# Nanobody design against a Vibrio DUF3389 domain-containing protein

Target, the DUF3389 domain-containing protein from Vibrio: MVISFKSGKVIATLHEIVVKIDGDHCTTLHSQVDAITLIGKGANVITSNSSETKWSVKLDNEEQLKELSAHIGIHIQ

Starting nanobody (numbered sequentially, not by an antibody scheme): DVQLVESGGGLVQPGGSLRLSCAASGRTSSNYLMGWFRQAPGKAREFVVAILGDSIQLDAVSLEGRFTISRDNAKNTVYLQINSLRPEDTAVYYCASLSVLVITRGGYYDLADYWGQGTLVTVSS

The two are predicted to dock like this:
């Protein structure tokens, strides 16, 4: 699935998430779904945590977070 | 829009401690990821520490144990506690509301939505 948001795009499968950040460097972030946490309660954040790389990305709204949650099978905290 | 105002800077002796505050006002519903940065004279701005949510601290790899970030959501305020201050900590300290933060062993990348104006910390005997 693809979610377009203010800072770029989220591209999600059942196993992997790719976040493409718009801008001069066109930054691409990658994570396996099992390293993902979805933060709700108004925050609307995707976060990934591994030993080598940590990243956090804010989405535009709760609806985008819910769509992602349903697609990848990770519930929102 | 969000406005960020840092305070608590000043002159302090080496070995001392200082607590900086970052008060947020305006549309504050998206301040989940907040960070502190600093810029020493003649140097590029560098990432110091961030808070994710209420209590998860994300440190710059090169800085160890002397910097603690916390927040008081009732006051919409983020704090930076700096302990064991050294002359090399002399800098203007900025808080920022972040939409993207990436931390690797080789560095960091950020996108900030809003920056404060900064507060000066001077460490000198």
């Amino acid at each position: 699935m693809v979610i377009s948001f203010k800072s770029g795009k989220v591209i999600a499968t059942l196993h992997e998430i790719v976040v493409k950040i718009d801008g001069d460097h066109c930054t691409t972030l990658h994570s396996q779904v099992d390293a993902i946490t979805l933060i709700g309660k108004g925050a609307n954040v995707i976060t990934s945590n591994s030993s080598e790389t940590k990243w956090s990305v804010k989405l535009d709204n709760e609806e985008q977070l819910k769509e992602l949650s349903a697609h990848i099978g990770i519930h929102i905290q | 829009d969000v406005q960020l105002v840092e305070s608590g800077g000043g002159l302090v002796q080496p070995g001392g401690s200082l607590r900086l505050s970052c008060a947020a006002s305006g549309r504050t519903s998206s301040n989940y990821l907040m960070g502190w940065f600093r810029q020493a004279p003649g140097k590029a701005r560098e990432f110091v520490v961030a808070i994710l949510g209420d209590s998860i601290q994300l440190d710059a790899v090169s800085l160890e144990g002397r910097f603690t970030i916390s927040r008081d959501n009732a006051k919409n305020t983020v704090y930076l506690q700096i302990n064991s201050l050294r002359p090399e900590d002399t800098a203007v300290y900025y808080c920022a509301s972040l939409s993207v933060l990436v931390i690797t062993r080789g560095g960091y990348y950020d996108l900030a939505d809003y920056w404060g104006q900064g507060t000066l910390v001077t460490v000198s005997s």

All structures and binding outcomes here are computed predictions, with no experiments behind them.

## 1. Q57K

Gln57, in the binder's CDR2, had no lasting contact with the target. With Q57K, predicted affinity held about steady, and the starting design remained the reference. Lys57 found no partner either. The salt bridge from binder Arg105 to target Glu52 disappeared, apparently at little cost.

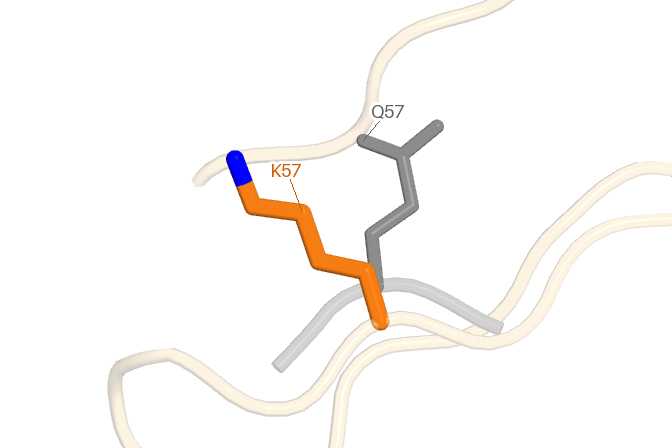
Q57K with no target residue close enough to draw; in close-ups, old side chains are gray, new ones orange and target residues blue. The close-ups each come from a single predicted structure, whose polar contacts are dashed; a bond that most other predictions lack is treated as absent in the text.

## 2. S30P/L101E/I103L/T104E

In CDR3, Leu101 and Ile103 made backbone hydrogen bonds with target Ser56 and Lys54, while Thr104 brushed Glu52 and Thr53. Ser30 in CDR1 grazed target Lys58. This mutant was predicted to bind worse and could not be placed reliably. The glutamates may have disturbed CDR3's pairing with the target strand, but no edit was isolated.

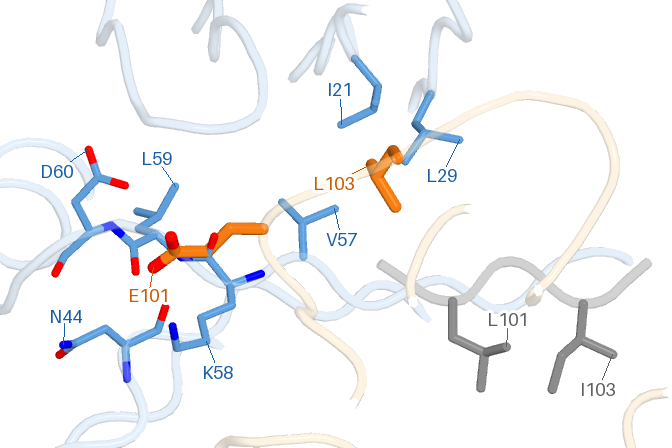
I103L and L101E laid onto the reference pose, with target residues including Leu29, Val57 and Lys58.

## 3. Y32L/L52M/R105K/D113G

Binder Tyr32 lay against target Ile39 and Ala43, and Leu52 against Thr47. Binder Arg105 and Asp113 formed salt bridges with target Glu52 and Lys6, respectively. Predicted recognition of the target was poorer, with no dependable binding mode. Glycine cannot form a salt bridge, though any of the edits might have contributed.

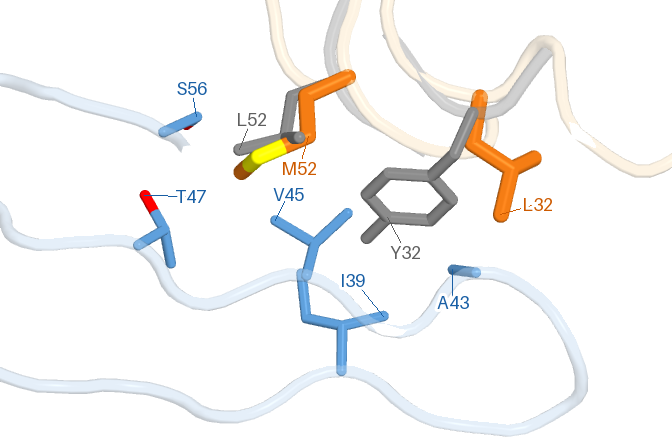
L52M and Y32L with target Ile39, Ala43, Val45, Thr47 and Ser56.

## 4. L52T/L101N/V102I/D113Y

Binder Leu52 touched target Thr47, Leu101 paired with the backbone of Ser56, Val102 sat against Leu29 and Trp55, and Asp113 bridged to Lys6. With these edits, modelled affinity decreased and the pose became uncertain. Two leucines had turned polar and a charge was gone, but these effects could not be separated from that of V102I.

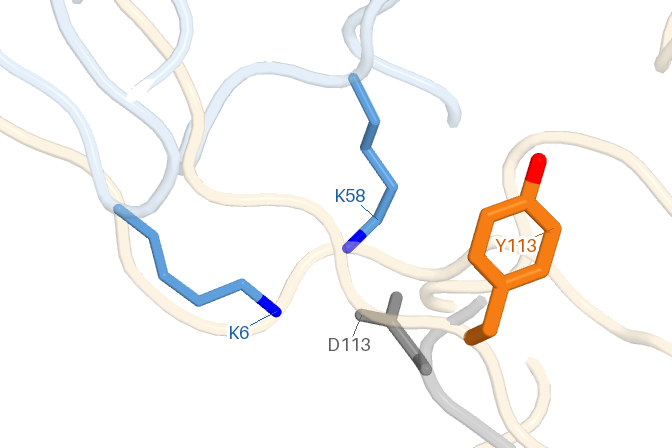
D113Y laid onto the reference pose, with target Lys6 and Lys58.

## 5. L58F

Leu58 in CDR2 only just reached target Lys54. L58F was expected to leave binding about as it was, so the reference was kept. The phenyl ring rested against Lys54, whose long aliphatic stem can support a ring, but this contact alone seemed to add little.

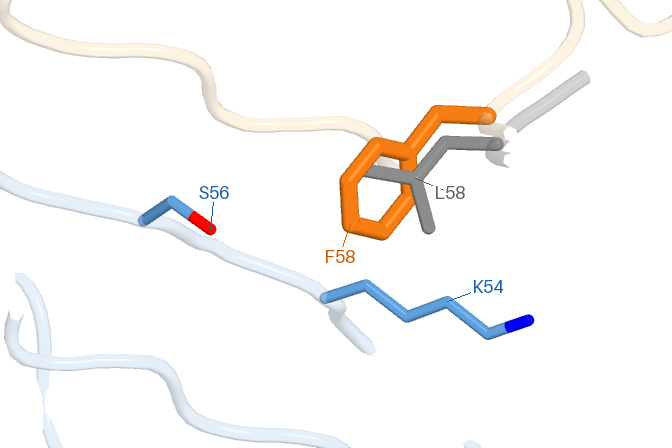
L58F with target Lys54 and Ser56.

## 6. Y32L

Tyr32 in CDR1 covered target Ile39 and Ala43. When the binder carried Y32L, its computed affinity hardly moved, and the edit was not retained. Leu32 kept Ala43 and gave up Ile39, while binder Leu52 picked up target Val45. The aromatic ring therefore looked dispensable, and Y32L alone was unlikely to explain mutant 3.

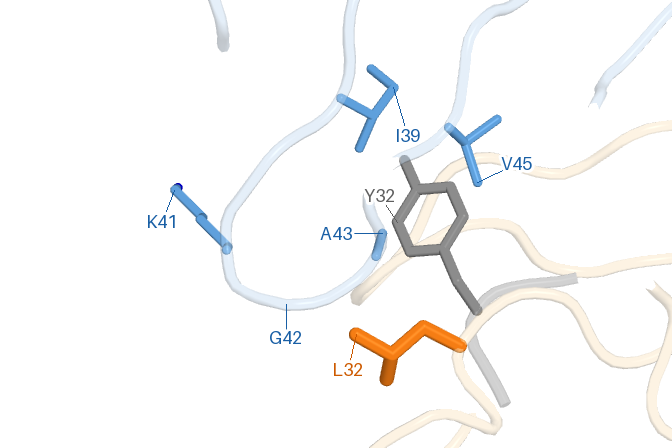
Y32L with target Ile39, Lys41, Gly42, Ala43 and Val45.

## 7. L111F

Leu111 in CDR3 made a glancing contact with target Ile21. The L111F interface was predicted to bind worse, and no trustworthy pose emerged. So faint an original contact did not explain the loss, although the larger ring may have upset the shape of CDR3.

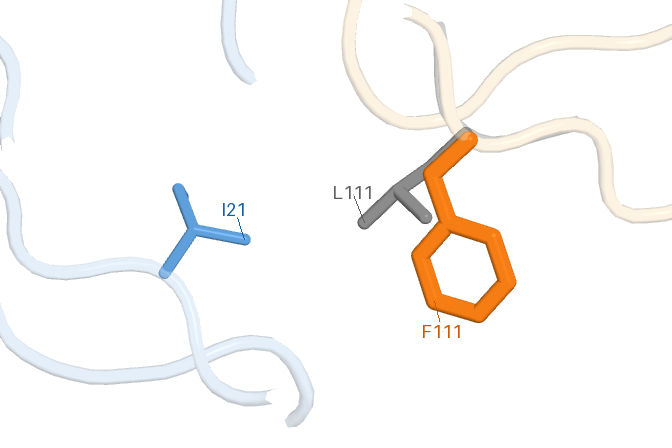
L111F with target Ile21.

## 8. S30I/S99Q/I103D/R105S

Binder Ser30 grazed target Lys58, Ser99 and Ile103 bonded to the backbones of Lys58 and Lys54, and Arg105 paired with Glu52. Modelled recognition was poorer in this mutant, and its position on the target was unclear. Aspartate is a poor strand former, which made I103D a plausible but unproven cause.

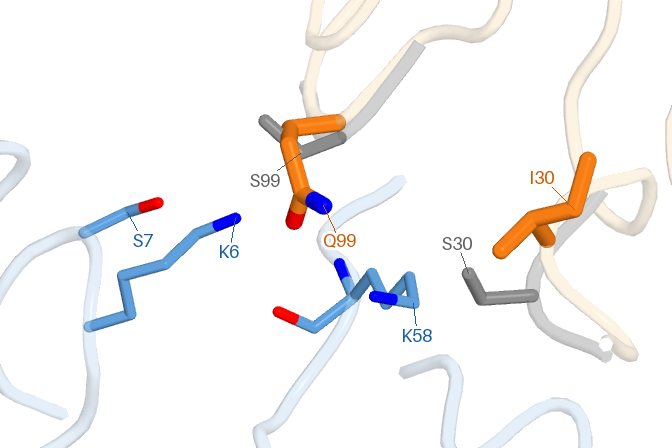
S99Q and S30I laid onto the reference pose, with target Lys6, Ser7 and Lys58.

## 9. S29I

Ser29 in CDR1 lightly touched Gly42 in a target loop. With S29I, predicted affinity decreased, leaving no reliable pose. A small polar residue probably suited this spot beside the loop backbone better than a bulky hydrophobic one, though the original contact offered little evidence.

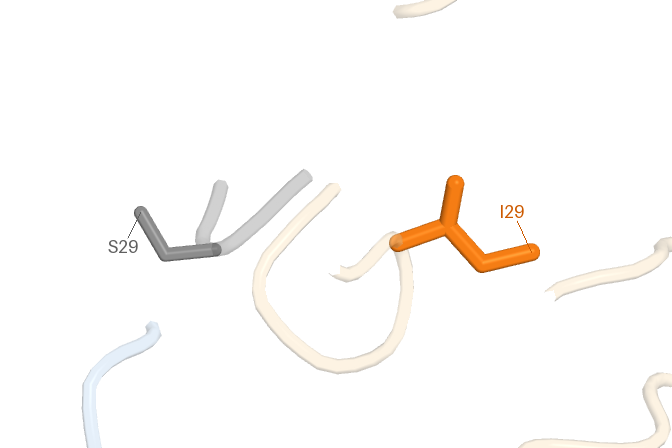
S29I laid onto the reference pose, with no target residue close enough to draw.

## 10. I103S

Ile103 in CDR3 was hydrogen-bonded, backbone to backbone, with target Lys54. I103S was expected to weaken binding, and the mutant could not be docked with confidence. Serine has the same backbone groups, so the side chain evidently mattered too. A hydrophobic, β-branched residue may have helped keep CDR3 extended for strand pairing.

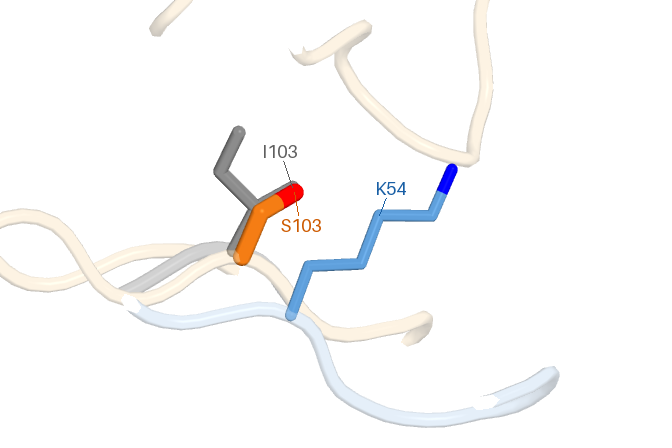
I103S with target Lys54.

## 11. V102I

Val102 in CDR3 nestled against target Leu29 and Trp55. When the binder carried V102I, predicted affinity fell and the binding mode became doubtful. Isoleucine adds just one methylene, suggesting a snug site with no room to spare. This edit could by itself have accounted for mutant 4.

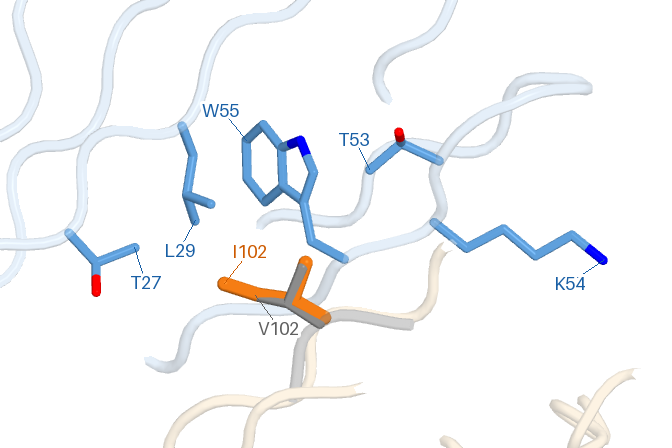
V102I with target Thr27, Leu29, Thr53, Lys54 and Trp55.

## 12. L52I

Leu52 in CDR2 rested on target Thr47. The L52I mutant was predicted to bind far better and became the reference.

Ile52 kept Thr47 and also reached Ile39 and Val45. Elsewhere, binder Leu33 gained target Ser56, Ile56 gained Ile39 and Val100 gained Ile21, while Tyr32 let go of Ile39. Leucine and isoleucine are isomers, so the benefit probably came from shape. Branching nearer the backbone seemed to fit this largely hydrophobic patch and let neighbouring residues settle against the target.

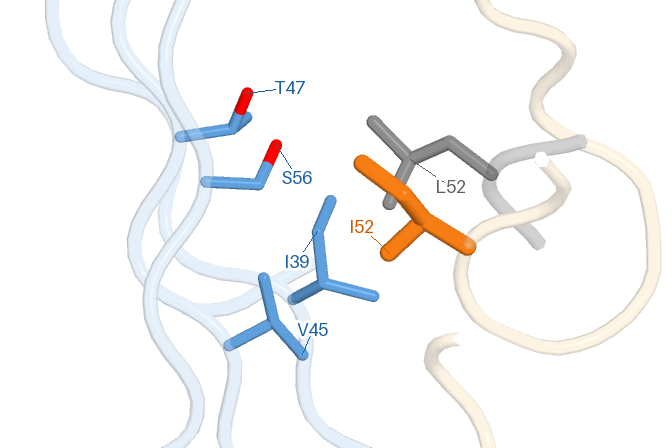
L52I with target Ile39, Val45, Thr47 and Ser56.

## 13. N31Q/V100T/I103Y/D113S

Binder Asn31 had no stable partner, and Val100 touched target Ile21 and Val57. Ile103 paired with the Lys54 backbone, and Asp113 now bridged to both Lys6 and Lys58. Computed recognition was far poorer, with no credible pose. The mutant put a hydroxyl into a hydrophobic contact, enlarged residue 103 and removed the salt bridges, any of which could have hurt.

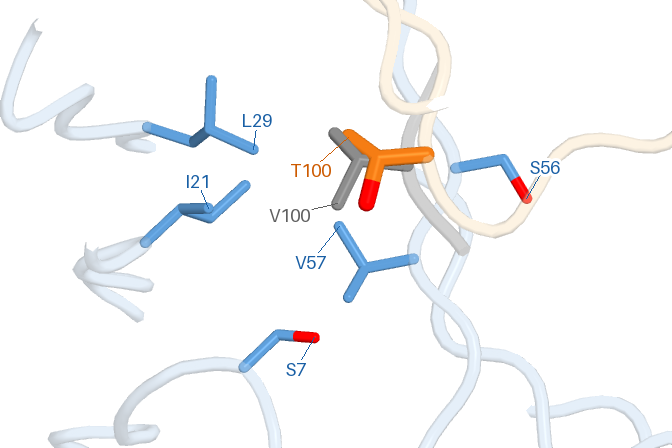
V100T with target Ser7, Ile21, Leu29, Ser56 and Val57.

## 14. L33N/G53I/L101N/I103E

Binder Leu33 leaned on target Ser56 and Gly53 skimmed Ala43, while Leu101 and Ile103 paired with the backbones of Ser56 and Lys54. With these edits, predicted affinity decreased sharply and the pose was unresolved. Replacing three hydrophobic residues with polar ones may have undermined packing and strand pairing, and Ile53 may have been too bulky.

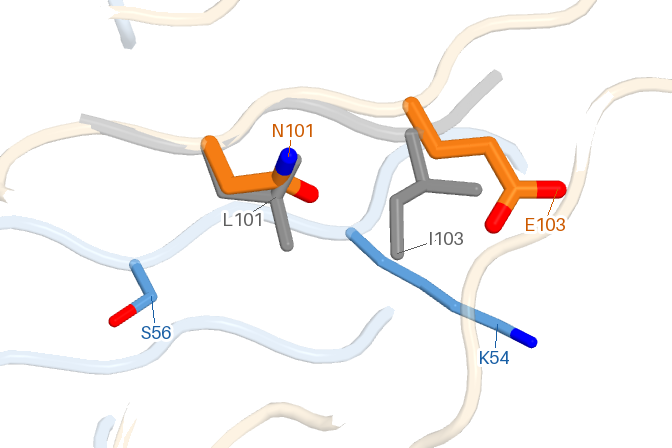
I103E and L101N with target Lys54 and Ser56.

## 15. Y32A

In the current reference, binder Tyr32 lay against target Gly42 and Ala43. Y32A was expected to improve binding, and this mutant became the reference, with L52I retained.

Ala32 kept only Ala43, and Tyr109 in CDR3 gained target Thr27. Removing the ring may have let the binder seat more comfortably against the target loop. Leucine had been neutral here, but it is larger than alanine and was tried before L52I.

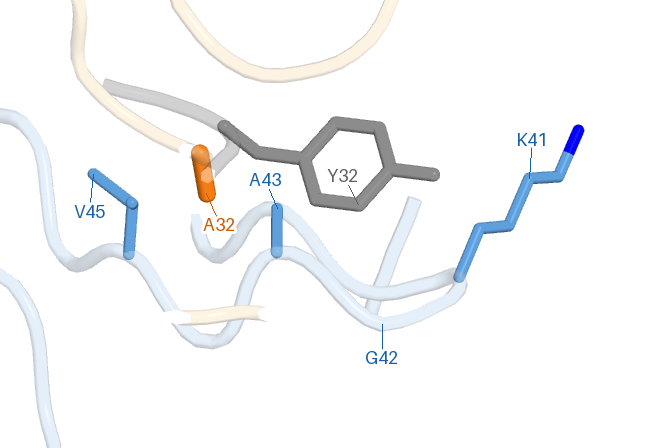
Y32A with target Lys41, Gly42, Ala43 and Val45.

## 16. N31I/L33P/L58F/I103V

Binder Asn31 grazed target Lys58, Leu33 rested on Ser56, Leu58 brushed Ser56, and Ile103 bonded to the Lys54 backbone. When the binder carried these edits, modelled affinity rose, and all four entered the reference.

Ile31 packed against target Ile39, Lys41 and Ala43, Pro33 against Val45, and Phe58 against Asn49, Lys54 and Trp55. Val103, still β-branched, preserved the backbone bond. Binder Ser29 gained a hydrogen bond to the Lys41 backbone and contacts with Gly42 and Ala43. Meanwhile, Ala32 lost Ala43, and Ile52 lost Ile39 and Val45.

CDR1 appeared to have taken over that hydrophobic patch. No single edit could be credited, and L58F alone had been neutral in the starting design.

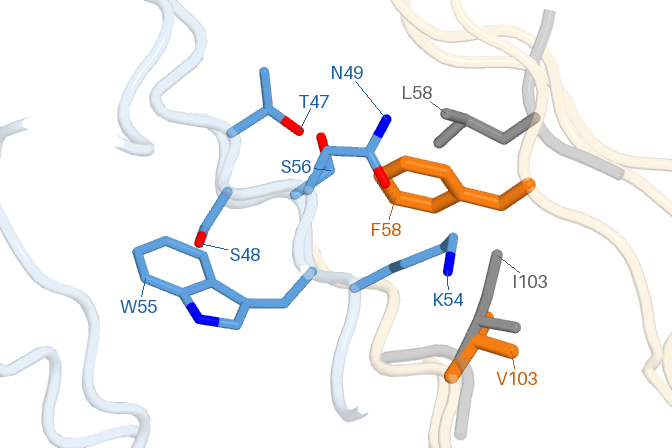
L58F and I103V with target residues including Asn49, Lys54 and Trp55.

## 17. F58Y

Phe58 in CDR2 lay against target Asn49, Lys54 and Trp55. The F58Y mutant was predicted to bind worse, so phenylalanine stayed.

Tyr58 hydrogen-bonded to the backbones of Ser48 and Trp55 and still packed against Lys54 and Trp55, but no longer against Asn49. Binder Thr104 gained target Thr53, while Ser29 lost Ala43 and Ile52 lost Thr47. The new bonds perhaps failed to repay the cost of desolvating the hydroxyl and shifting the surrounding packing.

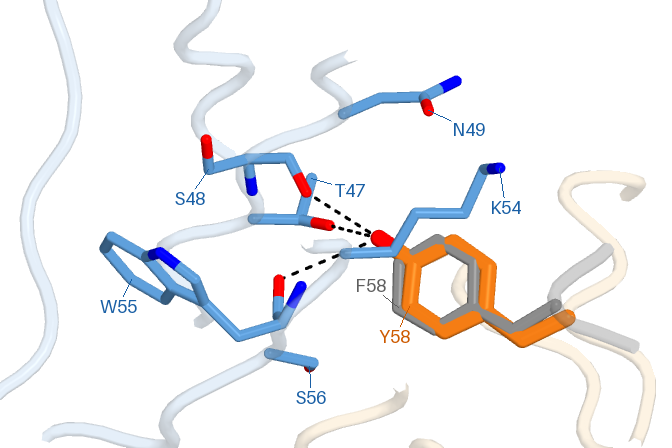
F58Y with target residues including Ser48, Asn49, Lys54 and Trp55.

## Final design

The best design was mutant 16, carrying N31I/Y32A/L33P/L52I/L58F/I103V. It had a confidently modelled interface and was predicted to bind far better than the start.

Final sequence: DVQLVESGGGLVQPGGSLRLSCAASGRTSSIAPMGWFRQAPGKAREFVVAIIGDSIQFDAVSLEGRFTISRDNAKNTVYLQINSLRPEDTAVYYCASLSVLVVTRGGYYDLADYWGQGTLVTVSS

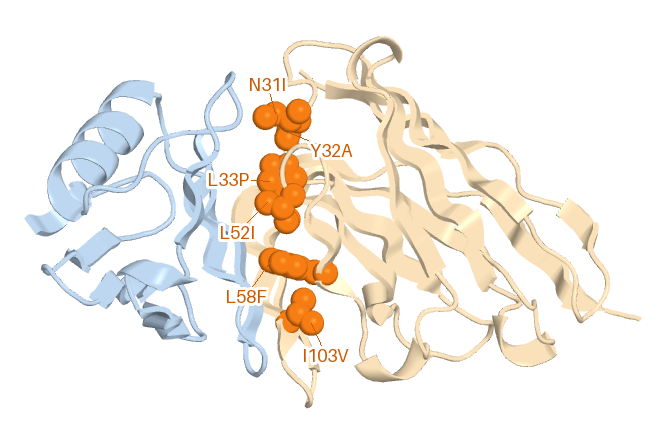
The final complex, with the target pale blue, the binder pale orange and side chains that differ from the start as orange spheres.

## What the target wants

The predictions favored a CDR3 that paired with the target's strand, with binder Ser99, Leu101 and Val103 bonding to the backbones of Lys58, Ser56 and Lys54. Position 103 did best with isoleucine or valine, and position 102 with valine against target Leu29 and Trp55. Binder Asp113 complemented target Lys6 and Lys58, although it was only ever replaced alongside other edits.

Outside CDR3, they favored well-fitted nonpolar side chains: Ile52 on target Thr47 and a small Ala32 and, as a group, Ile31 and Pro33 over the Ile39, Ala43 and Val45 patch with Phe58 beside Lys54 and Trp55. Small, polar Ser29 suited the backbone of the target's Lys41 loop.

The predictions argued against extra bulk at binder positions 29, 102 and 111, serine at 103 and a hydroxyl on the ring at 58. Every mutant that introduced a polar or charged residue at positions 99 to 103 was also predicted to bind worse, though most carried other edits too.